Designing an antibody Fv against an Enterobacterales family 2 glycosyltransferase

Target sequence, possibly a single domain of the protein: MDELKYPLVSIIMPAYNSQYTIKDTIQSVLKQTYPNWELLITDDLSSDSTPKIIKKFAAQDPRIKLYSNPLNSGASVSRNNSLKNANGEFIA

Starting Fv, heavy and light variable domains: VH: EVKLQESGPGLVAPSQSLSITCTVSGFSLTKYAVNWVRQPPGKGLEWLGMISSEGDTYYNSALKSRLSISKDNSKSQVFLKMNSLQTDDTARYYCARGAGSGPPIGMLYWGQGTSVTVSS VL: DIELTQSPASLAVSLGQRATISCRASKSSPFTGNTLVFWYQQKPGQPPKLLIYLASFRASGVPDRFWGSGSGTDFTLNIHPVEEEDAATYYCQHQYGYIITFGAGTKLEIK

The site spans the target's N-terminal stretch from D2 to L8, a helical patch around F57 and Q60, the following D61–R63 loop and strand residue K65, and nearby residues such as P35 and N36. All structures and outcomes here come from computation, not measurement. Numbering is sequential along each chain, and antibody residues are marked heavy or light. The starting Fv, which the model cannot place reliably, is the first lead.

With light G97L and light Y98W in place, the first candidate is predicted to bind worse. Both mutations add bulk to CDR-L3, but neither version docks convincingly, so contacts offer no explanation.

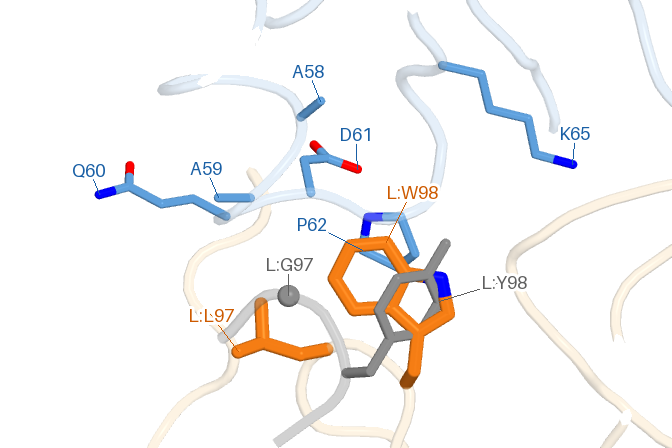
Light G97L and Y98W near target Q60, P62 and K65, with old side chains in gray, new ones in orange and target residues in blue. Here and below, any dashes link polar atoms that lie close in one sampled model; a bond that most other predictions lack is treated as absent in the text.

Per the model, heavy R97K, light F31H and light F57Y together probably lower affinity. They lie in CDR-H3, CDR-L1 and CDR-L2 respectively. The binding mode is still uncertain, and the mutations are dropped.

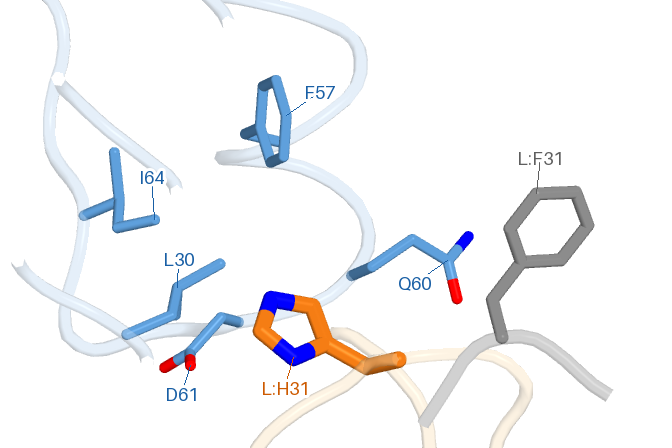
Light F31H near target L30, F57 and Q60, with the old binder overlaid on the new pose.

The light Y96Q variant is expected to bind about as tightly as the current lead. Replacing this CDR-L3 ring with an amide leaves the pose unresolved, and the tyrosine stays.

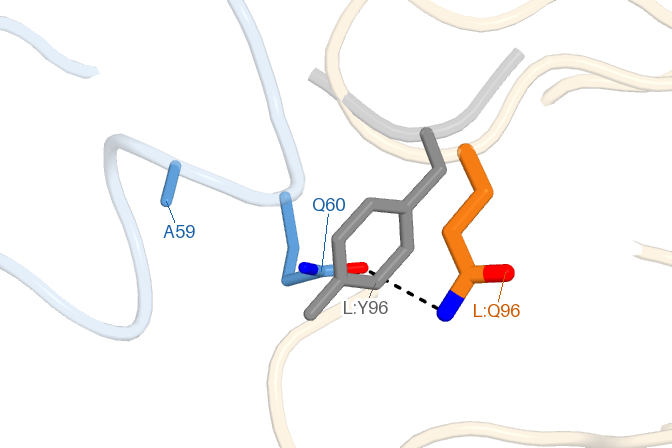
Light Y96Q beside target A59 and Q60.

With heavy P103L, light S29Y and light F57L, predicted binding improves, and this candidate becomes the current lead. A credible pose appears. Heavy L103 in CDR-H3 rests against target L8, light L57 in CDR-L2 lies on target Y6 and P35, and light Y29 in CDR-L1 only grazes target Q60. The leucines plausibly suit these nonpolar partners, though no mutation can be credited alone.

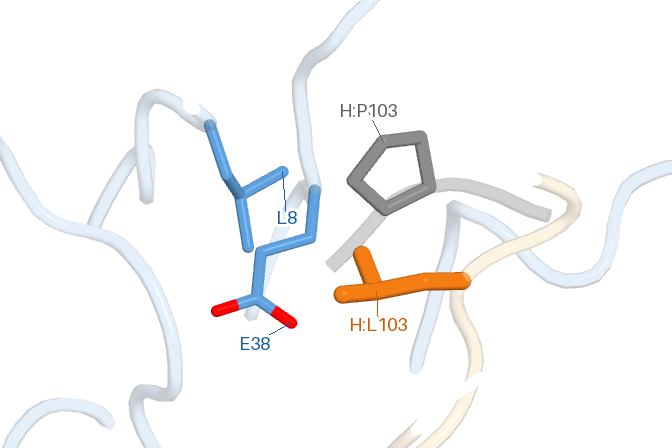
Heavy P103L near target L8 and E38, with the old binder overlaid on the new pose.

Combining heavy G102S, heavy L108P and light L36D probably lowers affinity sharply, per the model. In the current lead, heavy G102 skims target P62, R63 and K65, heavy L108 packs against target E3, and light L36 in CDR-L1 covers target P62. The candidate has no reliable pose. Proline may distort CDR-H3, and aspartate may be a poor match for a nonpolar contact, but the effects cannot be separated.

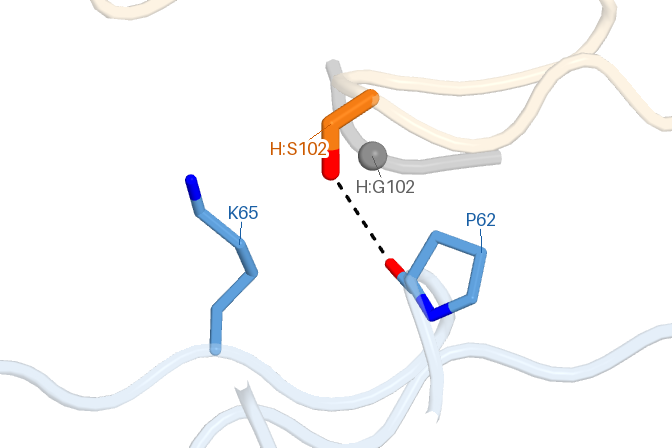
Heavy G102S near target P62 and K65.

The light R58Q variant is expected to bind more tightly than the current lead, and replaces it. In CDR-L2, the arginine only brushes target Y6, whereas glutamine lies against target K5 and hydrogen-bonds to it. Light D64, in the framework, also gains a salt bridge to that lysine. Removing a positive charge probably makes this surface more welcoming to target K5.

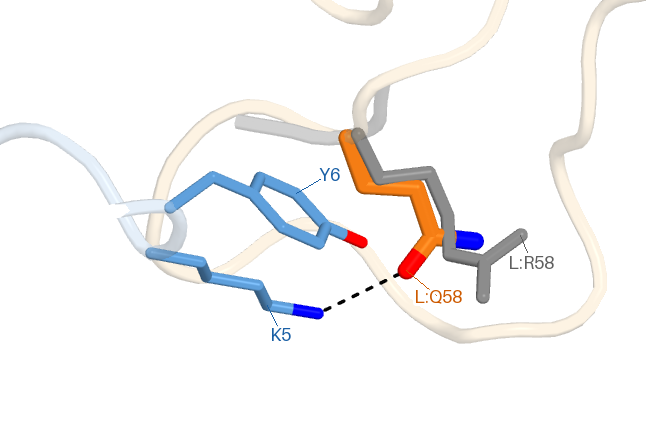
Light R58Q with target K5 and Y6.

With heavy I105T, light S60Q and light Y98P, the binder is modelled to bind worse. Heavy 105 still contacts target L4, and light 60 still contacts target E3. The clearest change is at light 98, where tyrosine packs on target P62 and hydrogen-bonds to target K65, while proline scarcely reaches target A59. That loss may explain the result, despite a new contact between light T32 and target Q60, but it is not tested alone.

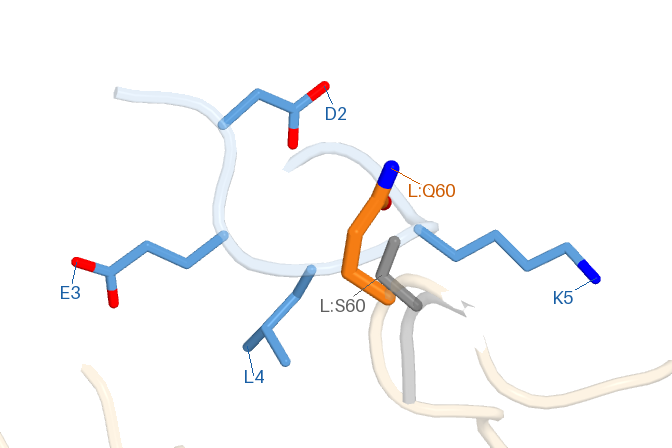
Light S60Q beside target D2, E3, L4 and K5.

Per the model, light F31N probably boosts affinity, and it is carried forward. The CDR-L1 phenylalanine has no stable partner. Asparagine fits against target F57 and Q60 and hydrogen-bonds to Q60. Next door, light T32 gains packing on target Q60 and D61 and a backbone hydrogen bond to target R63. A small polar side chain appears to let the loop settle onto the target.

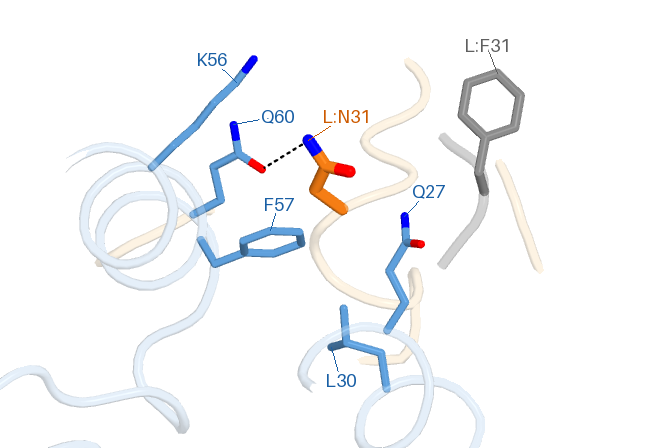
Light F31N near target F57 and Q60, with the old binder overlaid on the new pose.

The light L36H variant is expected to bind less tightly than the current lead. Leucine spans target D61, P62 and R63, while histidine contacts only D61, though it adds a hydrogen bond there. Light T32 and T35 lose their hydrogen bonds to target R63, and light L54 leaves target N36. A new salt bridge from heavy E54 to target K65 and a hydrogen bond from light S60 to target D2 apparently do not compensate. Leucine's broad packing probably helps seat CDR-L1.

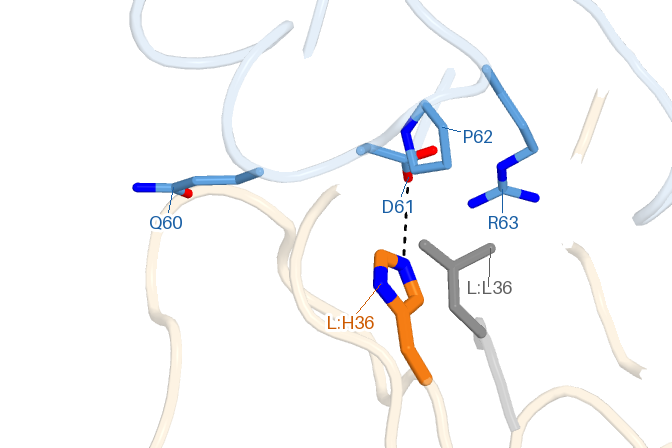
Light L36H against target D61, P62 and R63.

With light T35Q in place, predicted binding is about the same, so the threonine stays. Both CDR-L1 residues hydrogen-bond to target R63. The longer glutamine also packs on target P35 and bonds to the backbone of target Q32, but these extra contacts bring no evident benefit.

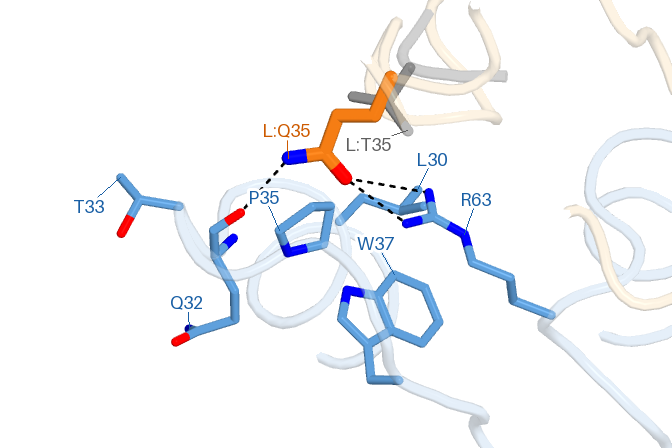
Light T35Q near target Q32, P35 and R63.

Light G97R, per the model, probably causes a large drop in affinity. The CDR-L3 glycine makes a backbone-to-backbone hydrogen bond with target Q60, and with arginine the Fv can no longer be placed reliably. Such a close approach may leave little room for a side chain, or may need a backbone shape that favors glycine.

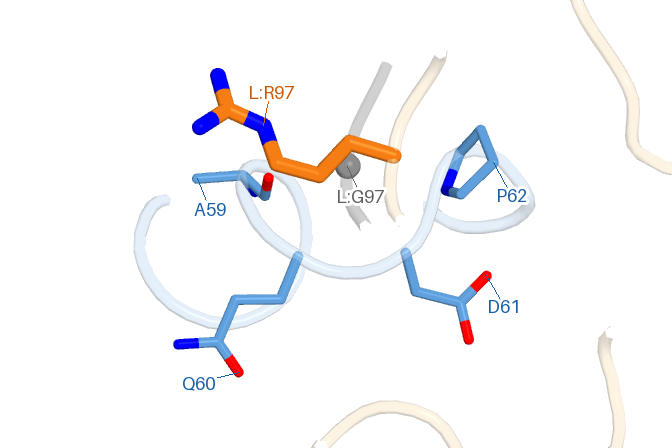
Light G97R beside target A59, Q60, D61 and P62.

The candidate with heavy S52T and light N31I is expected to bind less tightly than the current lead. Heavy 52 in CDR-H2 has no lasting contact in either form. Light I31 keeps the packing on target F57 and Q60, but its side chain cannot hydrogen-bond. Light T32 loses its packing on target Q60 and its bond to target R63, and light L36 leaves target D61. Heavy S101 and L103 gain contacts with target K65 and R63 respectively. Loss of the amide is the likelier cause, though it is not isolated.

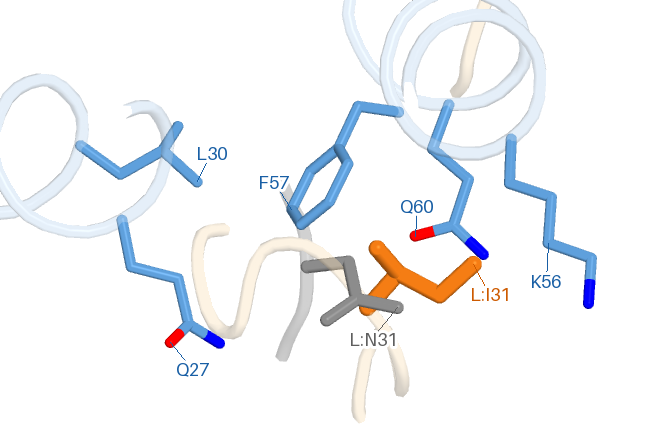
Light N31I near target F57 and Q60.

With light T32N in place, the binder is predicted to bind worse. Threonine nestles against target Q60 and D61 and has a backbone hydrogen bond to target R63, whereas asparagine merely brushes target K31. Light N31 also loses its packing on target F57 and its bond to Q60, and light T35 loses its bond to target R63. The compact, branched threonine seems to hold the surrounding loop in position.

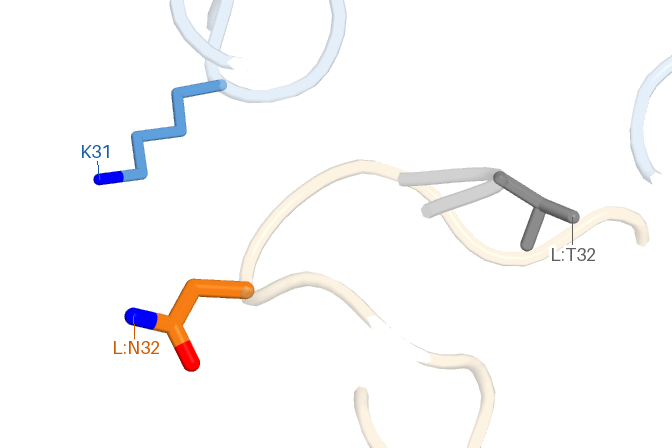
Light T32N near target K31, with the old binder overlaid on the new pose.

Per the model, heavy E54Y, heavy L103Q and light L54T together probably lower affinity substantially. Heavy 54 in CDR-H2 has no steady partner either way. Heavy 103 trades target L8 for R63, and light 54 in CDR-L2 goes from packing on target P35 and N36 to just grazing P35. Light T32 also loses its hold on target D61 and R63. Making both leucines polar plausibly costs useful packing, though their shares are unknown.

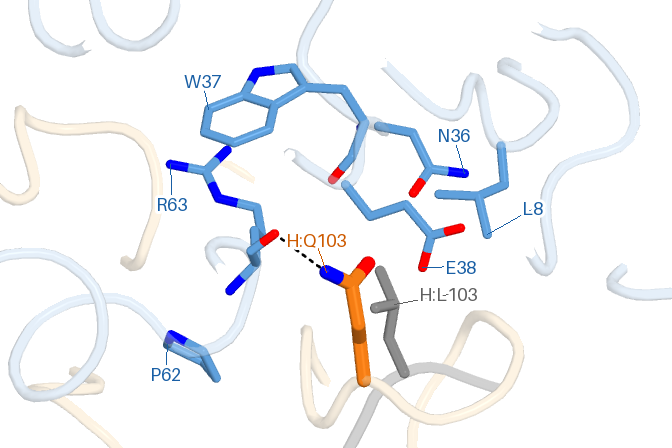
Heavy L103Q near target L8, P62 and R63.

The variant with heavy G102K and heavy Y109R is expected to bind more tightly than the current lead, and both CDR-H3 mutations are kept. Heavy Y109 hardly reaches target M1, while arginine forms a salt bridge with target E3. Heavy R97 gains a salt bridge to the same glutamate, heavy L108 gains packing on target L4, and heavy L103 adds target R63. Heavy K102 only skims target K65 and N87, where glycine had no steady contact. Charge pairing with target E3 is the likelier explanation, but the mutations are not tested separately.

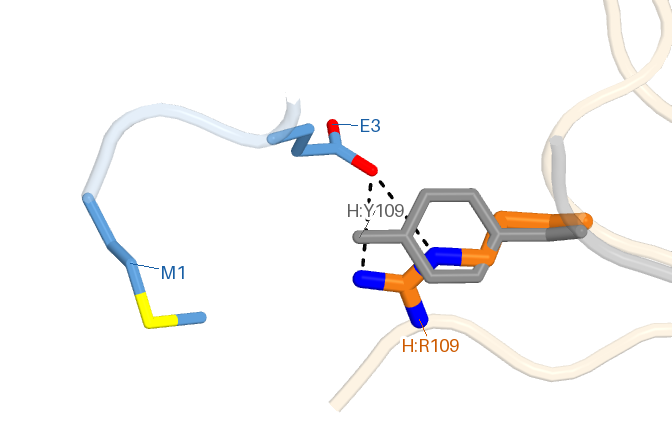
Heavy Y109R with target M1 and E3.

This last candidate is the best overall. It carries heavy G102K, P103L and Y109R with light S29Y, F31N, F57L and R58Q. It is predicted to bind far better than the start, with moderate confidence in the modelled interface.

Final Fv: VH: EVKLQESGPGLVAPSQSLSITCTVSGFSLTKYAVNWVRQPPGKGLEWLGMISSEGDTYYNSALKSRLSISKDNSKSQVFLKMNSLQTDDTARYYCARGAGSKLPIGMLRWGQGTSVTVSS VL: DIELTQSPASLAVSLGQRATISCRASKSYPNTGNTLVFWYQQKPGQPPKLLIYLASLQASGVPDRFWGSGSGTDFTLNIHPVEEEDAATYYCQHQYGYIITFGAGTKLEIK

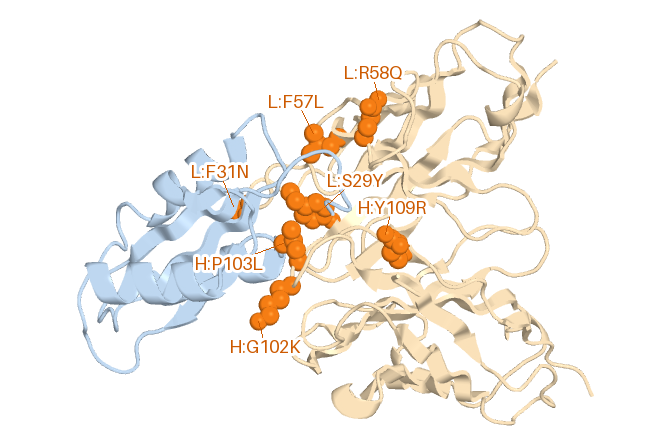
The final complex, with the target in pale blue, the binder in pale orange and side chains that differ from the start as orange spheres.

The predictions favor a binder that complements the charges at the target's N-terminus: arginines at heavy 97 and 109 for target E3, and neutral light Q58 with acidic light D64 for target K5. They favor nonpolar packing alongside, with heavy L103 on target L8, heavy L108 on target L4, light L57 on target Y6 and P35, and light L54 on target P35 and N36.

Around target Q60–R63, the favored features are a hydrogen-bonding amide at light 31, threonine at light 32, leucine at light 36 and glycine at light 97. Light 35 accepts threonine or glutamine, both of which bond to target R63. Light Y96 also meets target Q60, while light Y98 and heavy P104 and I105 cover target P62. The predictions argue against bulk at light 97, polar replacements for the packing leucines, and new polar contacts that come at the expense of CDR-L1's hold on target Q60 and R63.